An antibody Fv against a halobacterial nucleoside deaminase

The chemical problem at this site was how to grip a surface crowded with charge. The target, a nucleoside deaminase from Halobacteria (possibly just one domain of it), presented many glutamates and aspartates, with arginines scattered among them and a few hydrophobic side chains on a strand. Anything placed there had to compete with water for its polar partners. All the structures and binding effects described here were computed, and none was measured.

Target sequence: MAAPNFDEFDHDAHMRETFELAREATARGDKPFGTVLVRDDTVIMSDSNRESTEDDIRRHPELHLAYRACREYDADERAAMVMYTSTEPCPMCAGGMATAGFGRVAYSVGSDEIAAFTGSEPTVRCAEILDGVSDVVGPLLNEEGRQVHQEYGW

Starting Fv: VH: EVQLLESGGGVVQPGGSLRLSCAASGFTFSVRPMNWVRQAPGRGLEWVSAIYAGGKKIYYADSVKGRFTISRDNSKNTLYLQMNSLRAEDTAVYYCAKEFVIYDSEIPNSNSFYWGQGTLVTVSS VL: DIVMTQSPLSLPVTPGEPASISCRSSQSLRYSKRHSALDWYLQKPGQSPQLLIYLASNRFSGVPDRFSGSGSGTDFTLKISRVEAEDVGVYYCMQGLETPRTFGQGTRLEIK

Modelled complex:
């Protein structure tokens, strides 16, 4: 069985969908974070941040989709998936994603940029946590992703 | 509210051409795959063509390859179907269909169709 | 291409009685461990198709609970527990697993 060719996926379209999910989250009263999980260039799961409206620190979309993917798909199937996320996963989410074993993780806005928006200190980068597990790509569509955070107004 | 409004149908002679349009609103068009599906009078549904969001992946039914061209203009939220070398068997109502997501925290996203109203194409001499 | 086969193609029903429509695919429609990529659509007279059931067994919003879908893999069933006059039309199954999307031939449901 040939490995999936992730480079043939429509990366820009999938990342733009994460921006729409992020805007849906802010309209609901949550933080501007959106994530999609893609197999064979098809979005098979999506989520947005619900931490505030569900009062649950675990409702980061990356972590939630990692949990759901482990429930719904075998390890070989998850290795054939790309996660697109509007913002670089935090260490909590990256740990869950390392367990899920996605083939690639693509983000738009890095945690260093989020730290600047929020006035906080940068955390460990997700590529360090996912090293040897997932191919980490970013930033993608960085200016578009930054615009979502500017609209939110941290 | 999602709306898909097809236009451009009409009567044309065999060998002729028509261009169908589908004006989309109520969703983010640029991130959704789009499809054309047709239905000959009194007949079943036949998938015709699909175009992915970025316009890179395009697929056609064998019956229309080389004659029909699907395209999209994401800045205008519009899907097109250029139909050339039309034949009598192309007579049908042509539906614009978007793939849509039904969010549920417990099940995967669907790849279901949301259908427009359709536009009639009649190919006759 | 995945071939979708429906039976019966014509289904006359007395109002208030149950109806059952079968759909079979030429290959598995497995989407995930627990879901198959099979939709059911109803096309009422003069209308475009409308979604009833997605992922084999999930009712779309607003669809009455007398409609239910079941099955997995290659064999699927749509049931109507008590047929009403408004249920008249043509029912199609569609596989949503891959391109090209393919449809069953349709089942025309009519009141006797």
């Amino acid at each position: 069985m040939a490995a999936p060719n992730f480079d043939e996926f429509d990366h820009d379209a999938h990342m733009r969908e994460t921006f729409e999910l992020a805007r849906e989250a802010t309209a609901r009263g949550d933080k501007p974070f959106g994530t999609v999980l893609v197999r064979d260039d098809t979005v098979i799961m999506s989520d947005s941040n619900r931490e505030s409206t569900e009062d649950d620190i675990r409702r980061h979309p990356e972590l939630h989709l990692a949990y759901r993917a482990c429930r719904e798909y075998d390890a070989d199937e998850r290795a054939a998936m790309v996660m697109y996320t509007s913002t670089e996963p935090c260490p909590m989410c990256a740990g869950g994603m390392a367990t899920a074993g996605f083939g690639r993780v693509a983000y738009s806005v890095g945690s260093d940029e989020i730290a600047a928006f929020t006035g906080s200190e940068p955390t460990v980068r997700c590529a360090e946590i996912l090293d040897g597990v997932s191919d980490v790509v970013g930033p993608l569509l960085n200016e578009e992703g930054r615009q979502v955070h500017q609209e939110y107004g941290w | 509210e999602v709306q898909l409004l097809e236009s451009g149908g009409g009567v044309v002679q065999p060998g002729g051409s028509l261009r169908l349009s589908c004006a989309a609103s109520g969703f983010t068009f640029s991130v959704r795959p789009m499809n054309w599906v047709r239905q000959a009078p009194g007949r079943g549904l036949e998938w015709v063509s699909a175009i992915y969001a970025g316009g890179k992946k395009i697929y056609y039914a064998d019956s229309v390859k080389g004659r029909f061209t699907i395209s999209r203009d994401n800045s205008k939220n519009t899907l097109y179907l250029q139909m050339n070398s039309l034949r009598a068997e192309d007579t049908a109502v042509y539906y614009c269909a978007k793939e849509f997501v039904i969010y549920d925290s417990e099940i995967p996203n669907s790849n279901s169709f949301y259908w427009g109203q359709g536009t009639l194409v009649t190919v006759s001499s | 291409d995945i071939v979708m086969t429906q039976s019966p193609l014509s289904l006359p029903v007395t109002p208030g009685e149950p109806a059952s429509i079968s759909c079979r695919s030429s290959q598995s429609l497995r989407y995930s461990k627990r879901h198959s990529a099979l939709d059911w659509y109803l096309q009422k007279p003069g209308q475009s198709p409308q979604l009833l059931i997605y992922l084999a067994s999930n009712r779309f919003s607003g669809v009455p609970d007398r409609f239910s879908g079941s099955g997995s893999g290659t064999d699927f069933t749509l049931k109507i527990s008590r047929v009403e006059a408004e249920d008249v039309g043509v029912y199609y199954c569609m596989q949503g697993l891959e391109t090209p999307r393919t449809f069953g031939q349709g089942t025309r449901l009519e009141i006797k």

Numbering is sequential along each chain. Binder residues are labelled VH or VL, and unlabelled residues belong to the target. Each trial was built on and compared with the template, the best design up to that point.

Introducing the VH proline 108 to tyrosine substitution sharply lowered predicted affinity. The proline, in CDR-H3, had packed against Met45 and Glu72, whereas the variant could not be placed reliably on the target. Tyrosine may have been too large, or the loop may have needed proline's rigidity. The proline stayed.

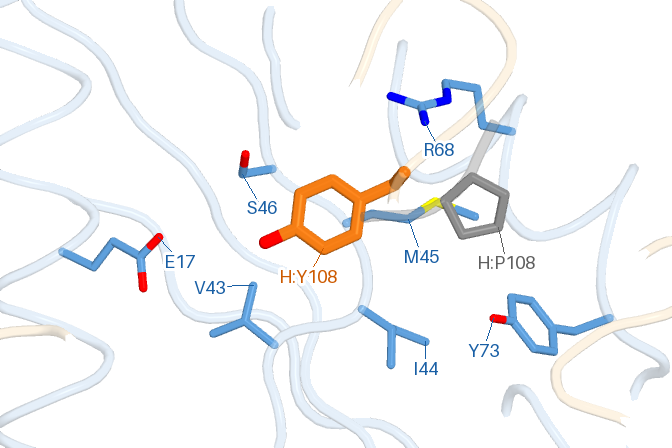
VH proline 108 to tyrosine near the target's Ile44, Met45 and Arg68, with the old side chain gray, the new one orange and target residues blue. Only one of the repeated predictions is pictured each time, with dashes for its possible hydrogen bonds; the text goes by what most predictions agree on, which may be fewer bonds.

The binder bearing VH tyrosine 52 to lysine and VL arginine 34 to tyrosine outperformed the template in the prediction. In CDR-H2, VH Tyr52 had rested on Asp41, while the lysine only grazed Asp41 and Thr42. In CDR-L1, the tyrosine gave up a salt bridge to Glu72 but removed a positive charge from beside Arg71. A better charge balance was plausible, though this trial could not apportion the credit. Both substitutions entered the template.

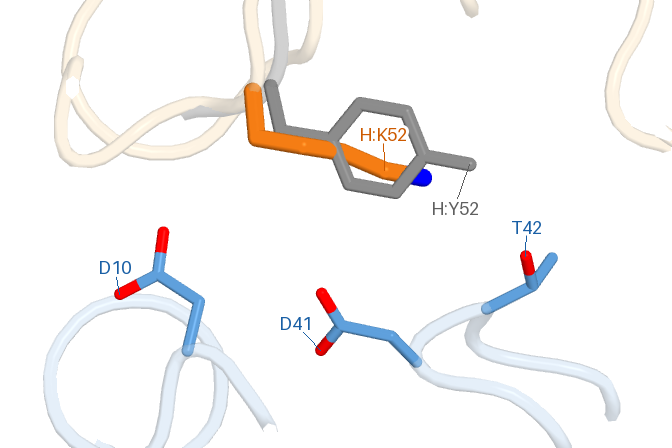
VH tyrosine 52 to lysine, with the target's Asp10, Asp41 and Thr42.

In a word, the prediction for VH arginine 32 to proline was worse, and by a wide margin. This CDR-H1 arginine had formed a salt bridge with Glu17, and no credible complex emerged with proline. Losing the charge and constraining the backbone could both have mattered. The substitution was dropped.

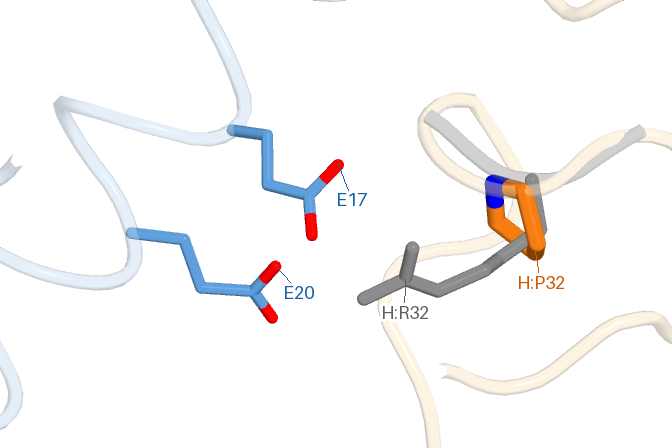
VH arginine 32 to proline, laid onto the earlier design's pose, with the target's Glu17 and Glu20.

When VL serine 32 to threonine was introduced into the template, modelled binding weakened. Threonine kept the serine's hydrogen bond to Glu72 and its packing on Glu72 and Tyr73, but VH Pro108 lost contact with Glu72. I suspected that the extra methyl group disturbed a tight junction between CDR-L1 and CDR-H3. Serine was retained.

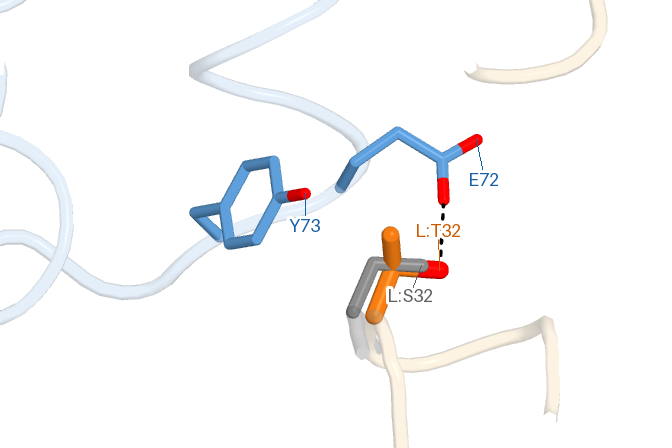
VL serine 32 to threonine, with the target's Glu72 and Tyr73.

My read on VL tyrosine 31 to histidine was a gain in predicted affinity. The tyrosine had packed on Ile44 and made backbone hydrogen bonds with Arg39 and Tyr73. Histidine kept the Ile44 packing and the backbone bond to Arg39, hydrogen-bonded through its side chain to Arg39 and Tyr73, and packed on Tyr73. Next door, VL Arg30 gained a salt bridge to Asp74. The smaller, more polar ring seemed a better fit, and it was carried forward.

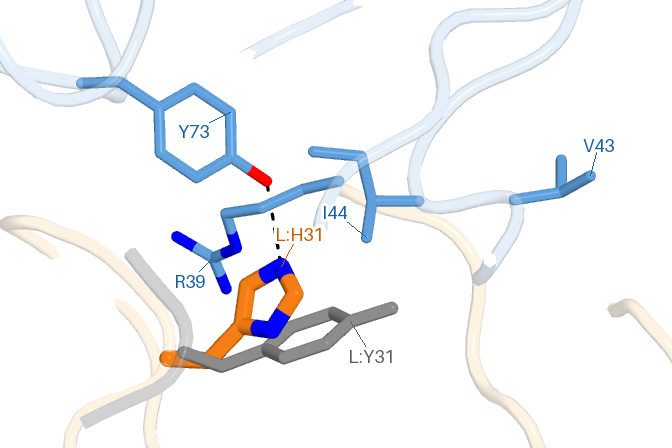
VL tyrosine 31 to histidine, with the target's Arg39, Ile44 and Tyr73.

Introducing VL tyrosine 34 to arginine, a reversion, kept predicted affinity about level. The tyrosine, by now packed on Glu72, gave way to the original salt bridge and the like charge near Arg71, while VL Lys33 gained a hydrogen bond to the Cys70 backbone. These effects may have cancelled. The result hinted that the earlier paired gain owed more to VH Lys52, although the background had since changed. The tyrosine remained.

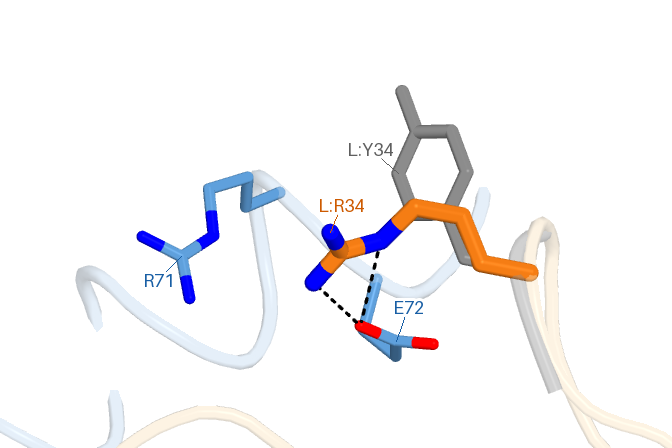
VL tyrosine 34 to arginine, with the target's Arg71 and Glu72.

The binder bearing VL serine 32 to arginine fell far below the template in the prediction and was set aside. Arginine might have looked a natural partner for Glu72, but the serine's close contacts with Glu72 and Tyr73 gave way to an unreliable model. As with threonine, I inferred a shortage of room.

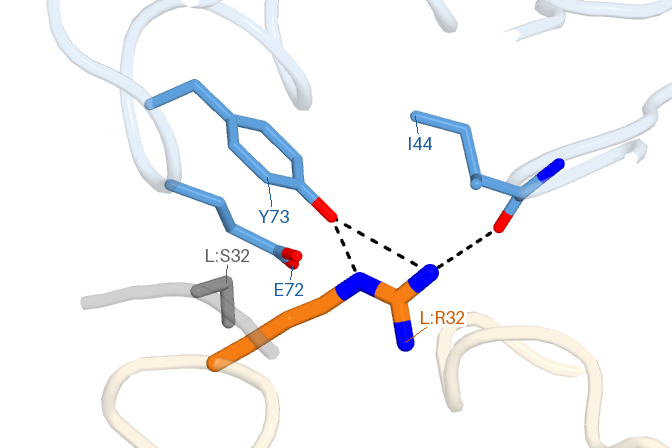
VL serine 32 to arginine, with the target's Ile44, Glu72 and Tyr73.

Summed up briefly, VL serine 32 to histidine was predicted to be much worse, and it was not kept. Histidine could in principle have replaced the hydrogen bond to Glu72, yet its binding mode was left uncertain. Every replacement for this serine had been larger and had fared worse, pointing to size as the constraint.

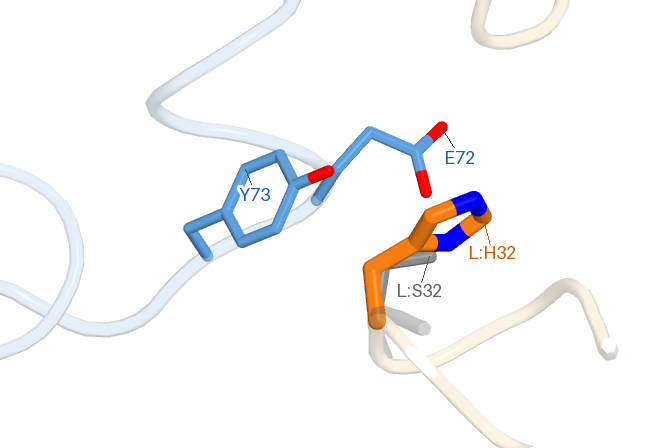
VL serine 32 to histidine, with the target's Glu72 and Tyr73.

When VL tyrosine 34 to glycine was introduced, computed binding was greatly weakened. Packing on Glu72 all but vanished, and VL His31 lost its side-chain bond to Arg39 and its packing on Tyr73. Since arginine had served as well as tyrosine, the position probably needed a substantial side chain, or a backbone less flexible than glycine's, to steady CDR-L1. The template stood.

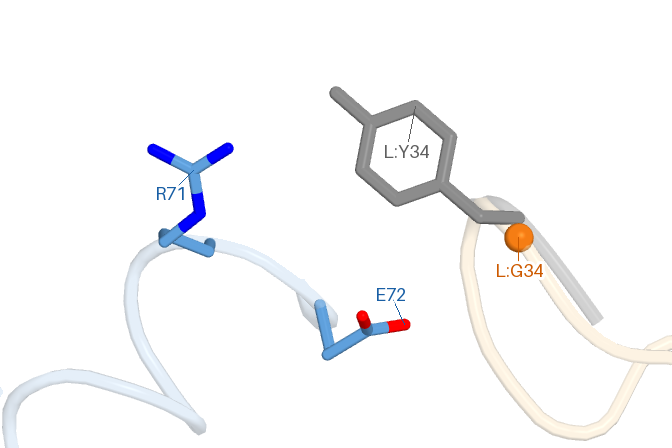
VL tyrosine 34 to glycine, with the target's Arg71 and Glu72.

I read VH threonine 28 to lysine together with VH glycine 54 to lysine as a large loss in predicted affinity. The threonine in CDR-H1 had hydrogen-bonded to Glu20, and the glycine backbone in CDR-H2 to Asp10. Despite those acidic neighbours, the variant found no convincing placement. Neither lysine could be blamed individually, and both were discarded.

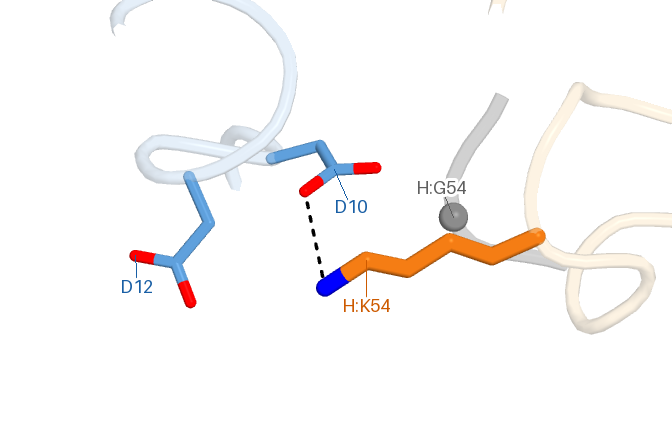
VH glycine 54 to lysine, with the target's Asp10 and Asp12.

Introducing VL histidine 35 to lysine left expected affinity essentially where it was. The histidine had hydrogen-bonded to Glu72, which the lysine scarcely reached. Either that bond was worth little or longer-range attraction made up for it. Histidine stayed.

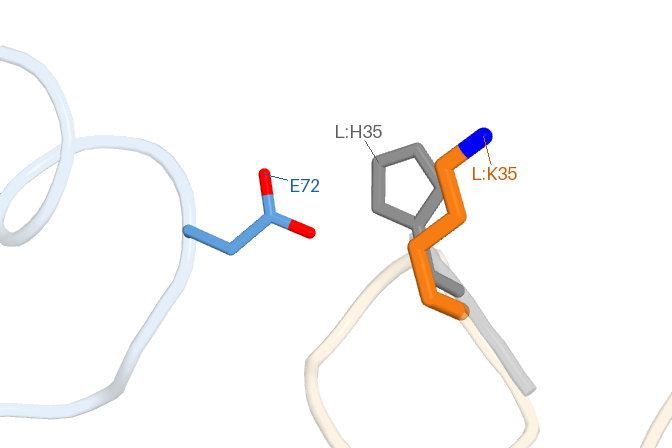
VL histidine 35 to lysine, with the target's Glu72.

The binder bearing VH glycine 54 to isoleucine greatly underperformed the template in the modelling. The backbone hydrogen bond to Asp10 disappeared, isoleucine merely brushed Asp10 and Ala13, and VH Lys57 stopped packing on Asp41. Glycine probably allowed a close approach or a turn geometry that side chains hindered, which would also fit the paired lysine result. It was retained.

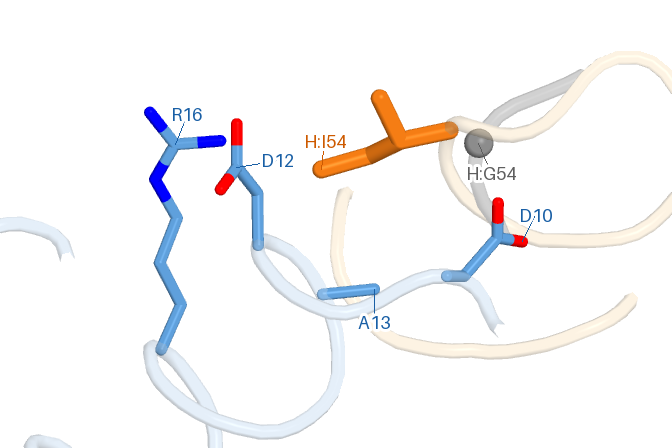
VH glycine 54 to isoleucine, with the target's Asp10, Ala13 and Arg16.

My one-word summary of the prediction for VH valine 101 to tyrosine was better. This CDR-H3 valine had hardly reached Glu17 and Ser46. Tyrosine packed against both and hydrogen-bonded to Glu17, while VH Tyr103 picked up a hydrogen bond to Arg50. The ring apparently filled spare space and brought a hydroxyl to a carboxylate. This design became the template.

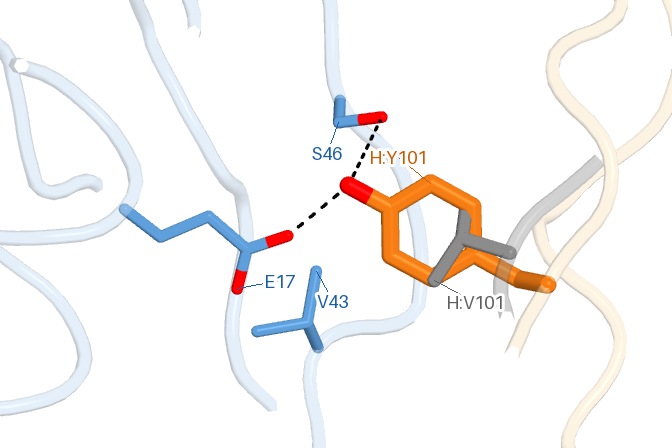
VH valine 101 to tyrosine, with the target's Glu17, Val43 and Ser46.

When VH isoleucine 107 to leucine and VL tyrosine 34 to tryptophan were introduced together, predicted binding was essentially unchanged. Leucine preserved the backbone bond to Arg68. Tryptophan still packed on Glu72 and added a hydrogen bond to the Arg71 backbone. VH Asn111 gained one to the Val43 backbone, but VH Tyr101 lost its packing on Glu17. Gains and losses may have balanced, and neither substitution was adopted.

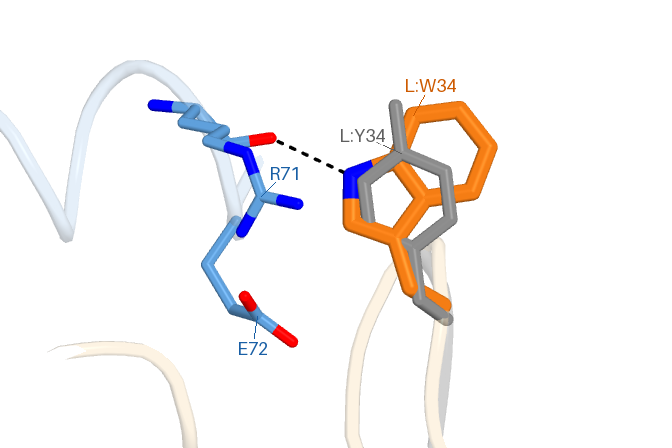
VL tyrosine 34 to tryptophan, with the target's Arg71 and Glu72.

My read on VH asparagine 109 to tyrosine was a steep drop in predicted affinity. Tyrosine kept the asparagine's backbone pairing with Ile44 and hydrogen bond to Ser46, and extended its packing along the strand from Val43 to Ser46. However, VH Tyr101 no longer packed on Ser46, nor VH Tyr103 on Arg50. The ring seemed to win its contacts at the expense of the rest of CDR-H3, so asparagine stayed.

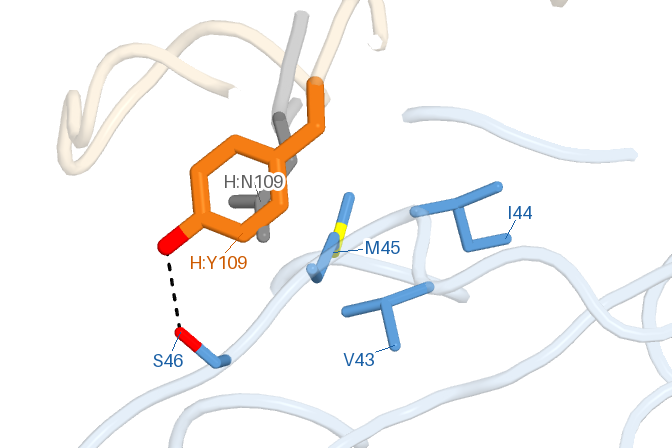
VH asparagine 109 to tyrosine, with the target's Val43, Ile44, Met45 and Ser46.

Introducing VL histidine 35 to tyrosine made no real difference to predicted affinity. Packing replaced the hydrogen bond to Glu72, VH Asp104 lost its backbone bond to Arg68, and VL His31 and VL Lys33 stopped packing on Tyr73. The contacts did not explain why this cost so little. The template was kept.

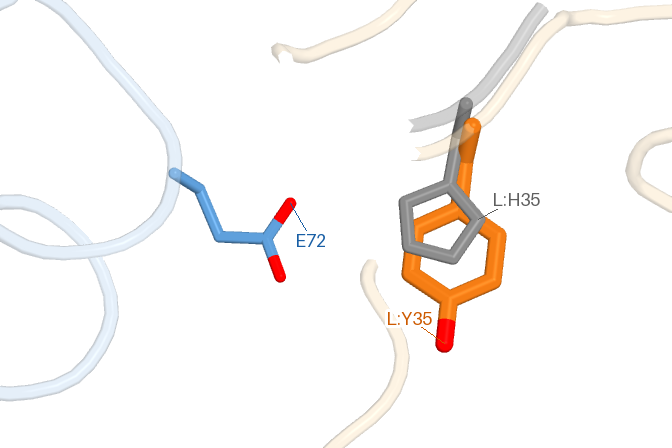
VL histidine 35 to tyrosine, with the target's Glu72.

The best design overall carried VH tyrosine 52 to lysine, VH valine 101 to tyrosine, VL tyrosine 31 to histidine and VL arginine 34 to tyrosine. It was predicted to bind far better than the starting Fv, with a confidently modelled interface.

Final Fv: VH: EVQLLESGGGVVQPGGSLRLSCAASGFTFSVRPMNWVRQAPGRGLEWVSAIKAGGKKIYYADSVKGRFTISRDNSKNTLYLQMNSLRAEDTAVYYCAKEFYIYDSEIPNSNSFYWGQGTLVTVSS VL: DIVMTQSPLSLPVTPGEPASISCRSSQSLRHSKYHSALDWYLQKPGQSPQLLIYLASNRFSGVPDRFSGSGSGTDFTLKISRVEAEDVGVYYCMQGLETPRTFGQGTRLEIK

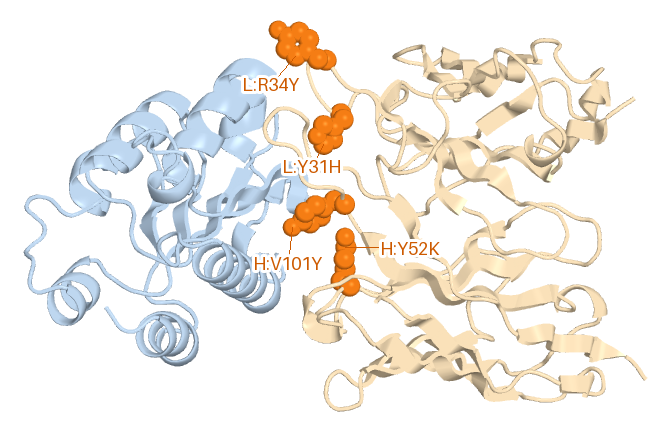
The whole final complex, with the target pale blue, the binder pale orange and side chains that differ from the start as orange spheres.

For this target, the predictions favored polar side chains sized to their space. In CDR-H3, that meant VH Tyr101 reaching Glu17, with compact VH Pro108 and VH Asn109 against the Ile44 to Ser46 strand. VH Tyr103 at Asp47 and Arg50, and backbone bonds to Arg68, completed that loop's grip. In CDR-L1, they favored VL His31 at Arg39 and Tyr73, a small VL Ser32 at Glu72, and a substantial side chain at VL 34, while VL 35 was permissive. VH Arg32 at Glu17 and VH Gly54 at Asp10 were best left alone, and lysine at VH 52 was tentatively preferred. VH Lys57, VL Arg30 and VL Lys33 supplied further salt bridges, though these residues were never varied. The predictions argued against added bulk at VH 54, VH 108, VH 109 and VL 32, proline at VH 32, glycine at VL 34, and adding positive charge simply because a carboxylate lay nearby.